An alanine in one target loop stood out: a tyrosine, a leucine and an isoleucine of the starting binder all converged on it. The target was a type 1 fimbrial protein from Enterobacterales, and the binder was a 77-residue minibinder that met it with two helices and their connecting loop. All structures and binding effects were computed rather than measured.

Target sequence: MFKKTIFISALTAVAFTTSVYANQGSGKVNFKGTVINAACGIDPDSVEQTIDFGQLSMSHLNAGNTSDPVSFNIKLVNCDTAQATGVQIAFAGATTADTEQLGTTGVTNTAIKVSNQDGSLVAFDGTENKVQTLIDGNNTLHFSSWVEAATDGATPAQPKIVAEGQFTAVANFNLTYP

Starting binder: SESEYRKEFMRNMKQFYEYLLQGLKEGKGLVITEKSEKFYNRQMDEFTKENPDLSDEERELLKKLKEIIKEISEKNQ

Predicted starting complex, target first:
Amino acid sequence: MFKKTIFISALTAVAFTTSVYANQGSGKVNFKGTVINAACGIDPDSVEQTIDFGQLSMSHLNAGNTSDPVSFNIKLVNCDTAQATGVQIAFAGATTADTEQLGTTGVTNTAIKVSNQDGSLVAFDGTENKVQTLIDGNNTLHFSSWVEAATDGATPAQPKIVAEGQFTAVANFNLTYP
Amino acid sequence: SESEYRKEFMRNMKQFYEYLLQGLKEGKGLVITEKSEKFYNRQMDEFTKENPDLSDEERELLKKLKEIIKEISEKNQ
């Protein structure tokens, strides 16, 4: 009788530990997001974008030409026109003496311009664009960007000599729902 | 994950600060308008209001960024 009791206890402990811990991997999934008090959400890919102009010809830019334009969008999602019927974007950044030229780092003497869909130039001075009418659901703000020689602050402004190298620039945007 | 937005915002502000600091070192003659200064100050003020427990390092970064933006903006006067 006593031998069966000891045997049962030992077998139970061993069986319990081997089958549960034989799993062949574990991990975690992180979930993130932000709830905002706005008429639209912003598509995650539009919140932080990087525009890569690739490799640009120094001689092309010094001849007074621009890079080929690269389009980018800011996608608004789940817009509710009961909350607002329009949206305005404003861009801000550090510029040359020309507020339409976003300044670059490095030694290249380049600047970045952005145009709206209607062809008007963006000023990186916090000026709000024209109101774009919203529809319920998805709305897209369309832009084109390009690189050119940075200009000096002279009157009239003169282009600087473009040098080879890497460059970066930073602009921020804000949306207002009038 | 709840701090992911806080980390992303602070990373973006650090990137902008380093960009401005590099531009000043390079003698770029950068321009920040009064409107752009108000834009950045509003974003930082709203973020600070939403995150009252910012670290000393985070608060110092935002302070330095406000100071460099103000300095650049005043040079345009």

Each mutant carried swaps in the parent, meaning the best binder so far.

## Mutant 1

The predicted effect of Arg11Lys and Tyr40Phe on binding was a reduction. In the parent, Arg11 had only grazed target Glu48, whereas Tyr40, on helix 2, hydrogen-bonded to target Asn172 and the Ala92 backbone. The missing hydroxyl was a plausible cause, but the swaps came together and the mutant could not be placed reliably.

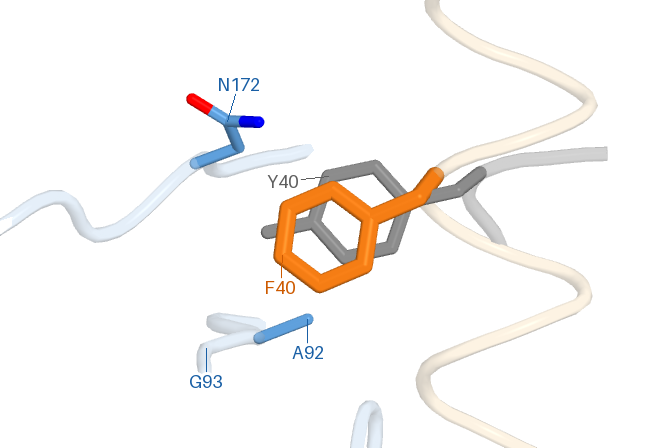
Tyr40Phe, with the old side chain gray, the new one orange, and target Ala92, Gly93 and Asn172 blue. These views use one predicted model apiece and draw its polar contacts as dashes; the description keeps to bonds found in a majority of the models.

## Mutant 2

With Tyr40Trp alone, the binder's predicted hold loosened greatly. No dependable pose emerged. Tryptophan is bulkier than tyrosine and lacks its hydroxyl, so it probably could not reproduce the fit against target Ala92 and Asn172.

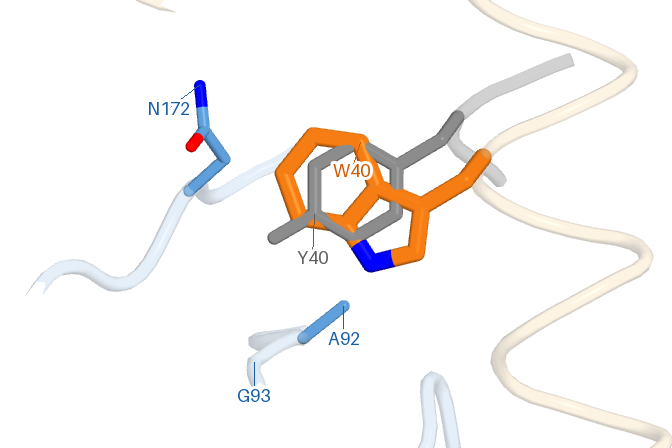
Tyr40Trp beside target Ala92, Gly93 and Asn172.

## Mutant 3

When Glu4Asp, Gln15Ala and Ile32Phe were introduced, the computed verdict was impairment. The original side chains had rested against target Lys32, Val170 and Ala94, respectively. Shortening the helix residues or crowding the loop could have hurt, but the uncertain pose left the cause open.

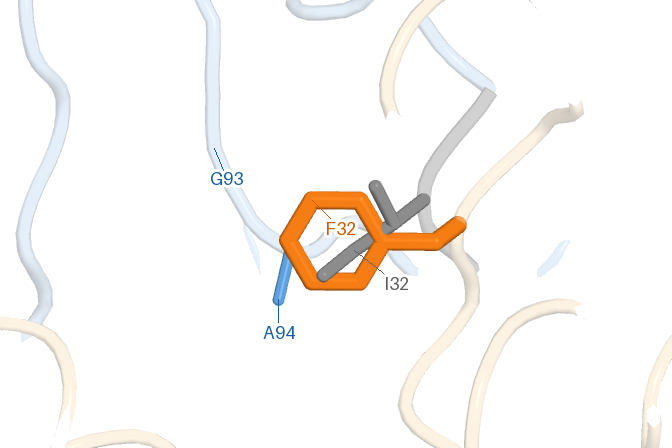
Ile32Phe beside target Gly93 and Ala94.

## Mutant 4

With Leu30Phe, the modelled association improved greatly. In the binder's loop, leucine had contacted target Ala94; phenylalanine kept that contact and also reached Gly103 and Thr104. Its broad ring probably covered these small residues more fully. This mutant became the parent.

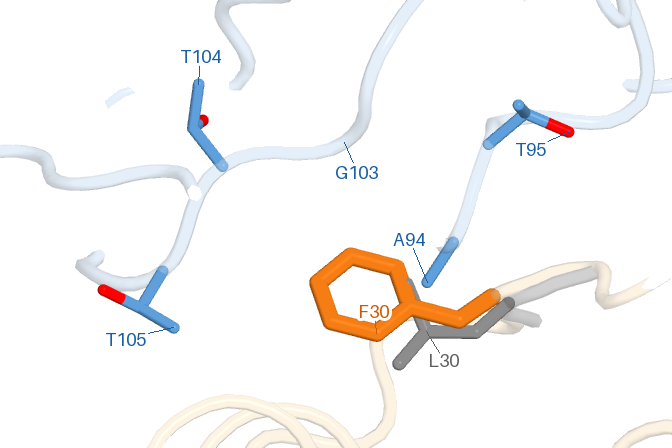
Leu30Phe among target Ala94, Thr95, Gly103, Thr104 and Thr105.

## Mutant 5

The predicted effect of Phe30Asn, Val31Met and Phe39Pro was a large reduction in binding. The mutant had no trustworthy pose. It lacked both the new loop ring and Phe39, which had lain across target strand residues Ala90, Ala92 and Asn172 through Asn174. Proline may also have distorted helix 2.

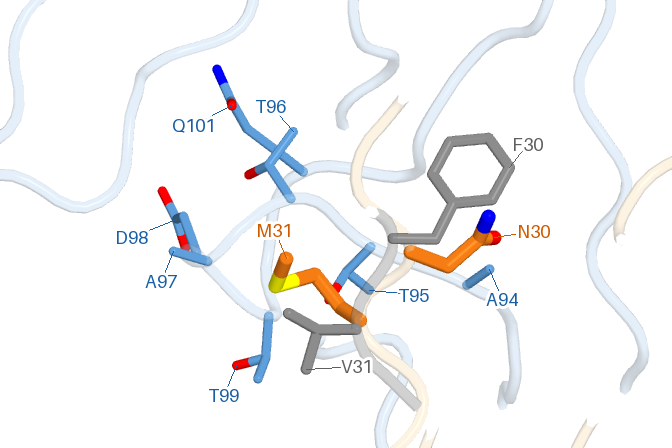
Val31Met and Phe30Asn, laid onto the parent's pose, near target Ala94 through Thr99 and Gln101.

## Mutant 6

With Ile32Ser and Tyr40Trp, the computed hold loosened sharply, and the binder's placement was uncertain. Serine offered less nonpolar surface where Ile32 had met target Ala94. Its share of the loss was unclear, since Tyr40Trp had already been damaging alone.

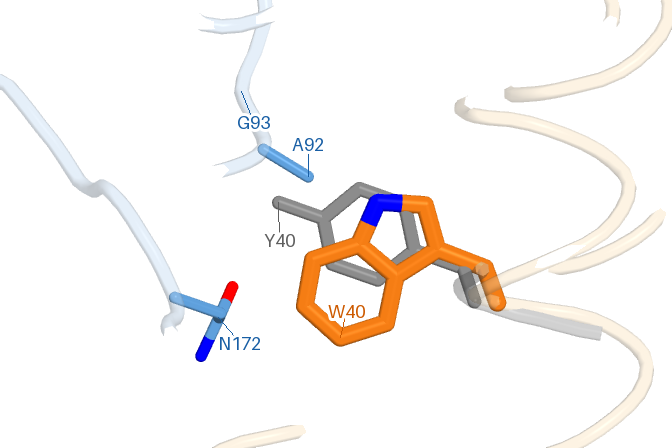
Tyr40Trp, laid onto the parent's pose, near target Ala92, Gly93 and Asn172.

## Mutant 7

For Val31Met, Lys35Leu and Phe39Ser, the predicted verdict was severe impairment. Met31 kept the backbone-to-backbone hydrogen bond with target Thr95, and Leu35 still touched target Gly126. Ser39, however, traded broad aromatic packing for a hydrogen bond to target Asn174, making it the likeliest cause, although it was not isolated.

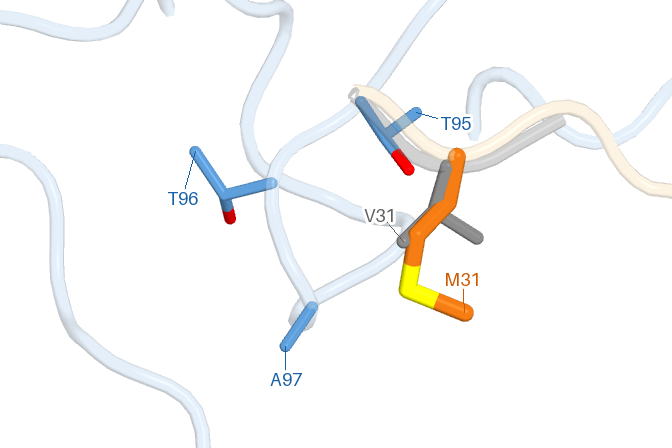
Val31Met beside target Thr95, Thr96 and Ala97.

## Mutant 8

With Tyr19Gly and Thr33Ser, the modelled association seemed to hold. Tyr19, on helix 1, had hydrogen-bonded to the target backbone at Ala94 and Gly103 and leaned on Thr105, Ala169 and Val170; glycine only brushed Thr105. New hydrogen bonds, from binder Ser33 to the target Asp125 backbone and from binder Asn12 to target Asn172, may have compensated. The parent was kept.

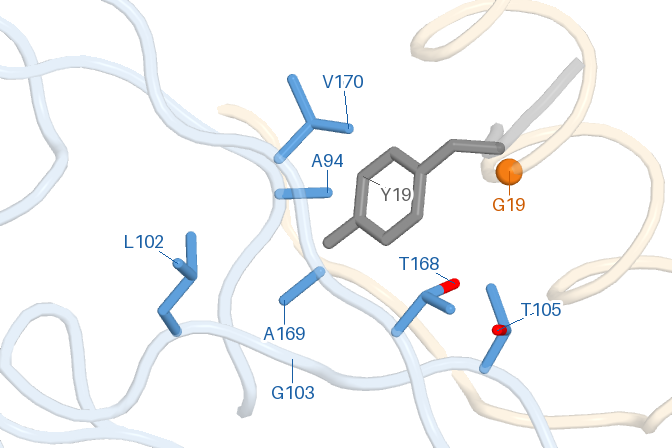
Tyr19Gly among target Ala94, Gly103, Thr105, Ala169 and Val170.

## Mutant 9

The predicted effect of Glu26Asp and Gly29Asp was an improvement. The shorter Asp26, on helix 1, kept the hydrogen bond to the target Gly106 backbone but no longer reached Thr105. Binder position 29 skimmed target Thr95 as before, while binder Lys28 lost contacts with target Thr104 and Thr105. These changes did not explain the gain. Both swaps were carried forward.

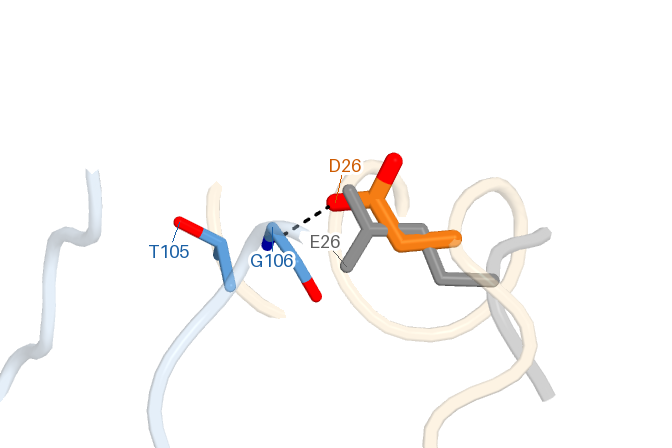
Glu26Asp beside target Thr105 and Gly106.

## Mutant 10

With Phe16Met, the computed hold was essentially unchanged. Methionine stayed against target Val170 but gave up Gly93, and binder Gln15 shifted from target Val170 to a hydrogen bond with Glu48. A flexible nonpolar side chain apparently sufficed at this helix 1 position. The parent retained Phe16.

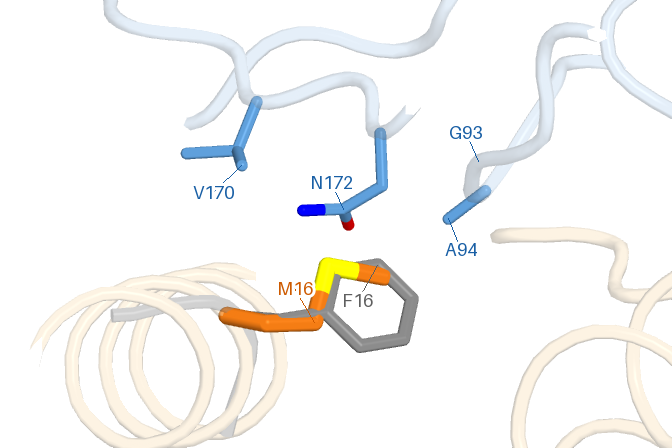
Phe16Met near target Gly93, Ala94, Val170 and Asn172.

## Mutant 11

When Glu8Asp, Arg11Trp and Asp26Asn were introduced, the predicted verdict was severe impairment. Binder position 8 remained peripheral. Trp11 lost the salt bridge that arginine had made with target Glu48 in this parent, and Asn26 lost the hydrogen bond to the target Gly106 backbone. Either loss along helix 1 could have contributed.

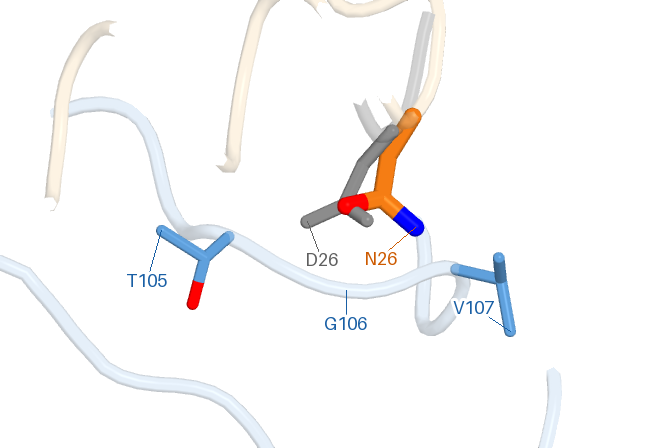
Asp26Asn beside target Thr105, Gly106 and Val107.

## Mutant 12

With Glu8Gln and Phe39Asn, the modelled association deteriorated greatly. Gln8 settled against target Val47. Asn39 hydrogen-bonded to the target Gly126 backbone but abandoned the packing on Ala90, Ala92, Phe173 and Asn174. As with serine, new polar contacts seemed a poor substitute for the ring.

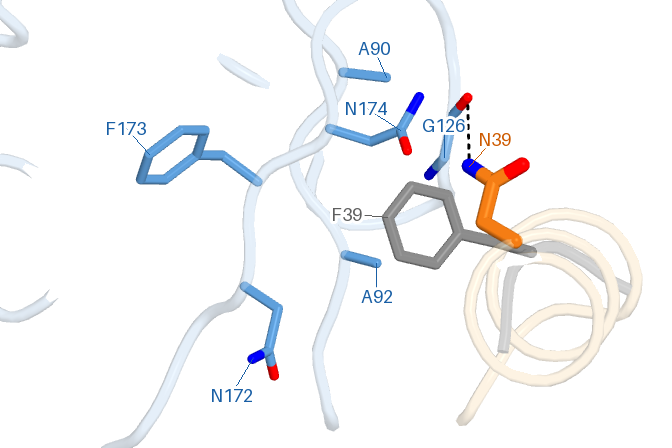
Phe39Asn among target Ala90, Ala92, Gly126, Asn172, Phe173 and Asn174.

## Mutant 13

The predicted effect of Tyr5Leu, Glu8Gln and Asn12Ala, all on helix 1, was an improvement. Tyr5 had contacted target Thr34; leucine lost a backbone hydrogen bond there but extended the packing to Ile36. Binder positions 8 and 12 stayed marginal. Pairing leucine with isoleucine plausibly helped, though no swap was isolated. All three entered the parent.

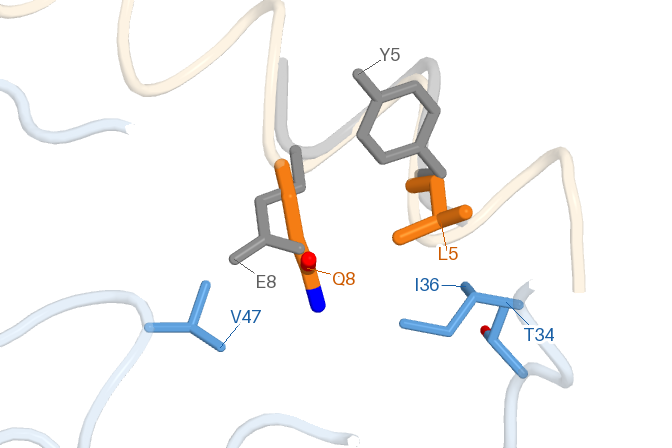
Tyr5Leu and Glu8Gln near target Thr34, Ile36 and Val47.

## Mutant 14

With Tyr19Arg, the predicted hold loosened. Arginine hydrogen-bonded to target Thr168 and still touched Thr105 and Val170, but lost the bonds to the Ala94 and Gly103 backbones. Since glycine had been tolerated alongside Thr33Ser, the cost may have come partly from placing a charge against this uncharged patch.

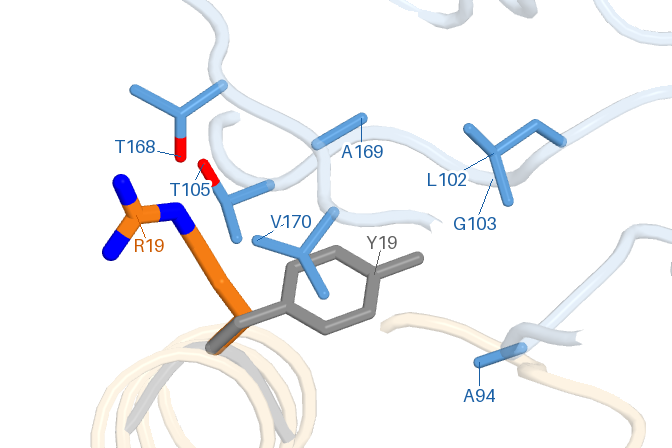
Tyr19Arg among target Ala94, Gly103, Thr105, Thr168 and Val170.

## Mutant 15

For Arg11Pro, Lys35Arg and Phe39Lys, the computed verdict was severe impairment. Pro11 gave up the salt bridge to target Glu48 and may have disturbed helix 1, where binder Glu4 also lost its bridge to target Lys32. Arg35 preserved the hydrogen bond to target Thr127. Lys39 paired with target Glu128 but left Ala92 and Asn174, so lost packing probably contributed too.

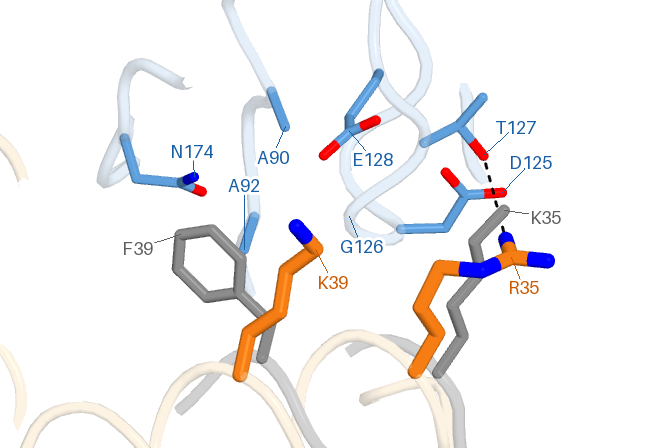
Phe39Lys and Lys35Arg near target Ala92, Asp125 through Glu128, and Asn174.

## Mutant 16

With Glu4Gly and Lys28Arg, the modelled association seemed to hold. Glycine removed the salt bridge to target Lys32. In the binder's loop, Arg28 turned a glancing contact with target Asn109 into a hydrogen bond, but approached the like charge of target Lys160. Gains and losses may have cancelled, and neither swap was kept.

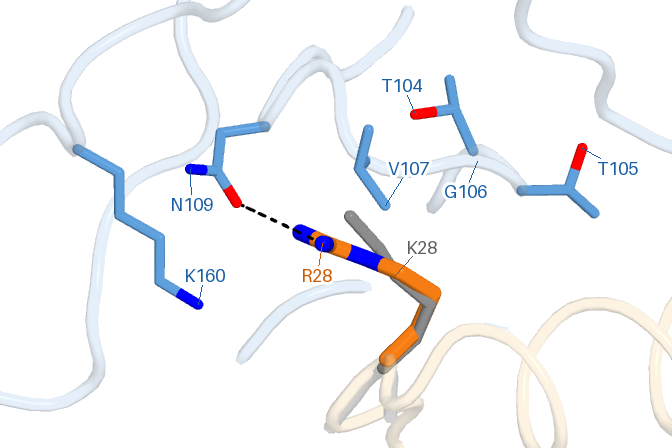
Lys28Arg near target Thr104, Gly106, Asn109 and Lys160.

## The resulting design

The best design was mutant 13, carrying Tyr5Leu, Glu8Gln, Asn12Ala, Glu26Asp, Gly29Asp and Leu30Phe. It was predicted to bind far better than the start, with a confidently modelled interface.

Final binder: SESELRKQFMRAMKQFYEYLLQGLKDGKDFVITEKSEKFYNRQMDEFTKENPDLSDEERELLKKLKEIIKEISEKNQ

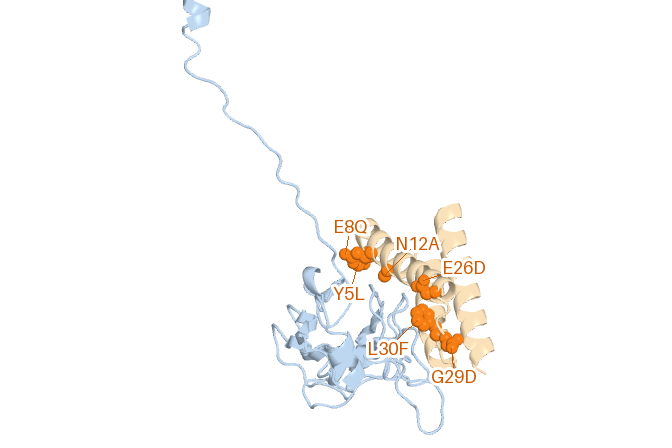
The final complex, with the target pale blue, the binder pale orange and side chains that differ from the start as orange spheres.

## What the target wanted

The predictions favored aromatic rings laid over small target residues. The clearest cases were binder Phe30, over target Ala94, Gly103 and Thr104, and binder Tyr40, which combined packing with hydrogen bonds to target Ala92, Gly93 and Asn172. Binder Phe39 appeared similarly important, although it was never swapped alone.

Along helix 1, the favored binder placed Leu5 against target Ile36, Arg11 opposite target Glu48, a nonpolar residue 16 on target Val170, and Asp26 at the target Gly106 backbone. Support for positions 5, 11 and 26 came only from combined swaps.

The predictions argued against tryptophan at binder position 40 and arginine at 19. Less directly, they disfavored prolines in the helices, removing the Tyr40 hydroxyl, and trading the Phe39 ring for a polar side chain, even one that gained a hydrogen bond or salt bridge.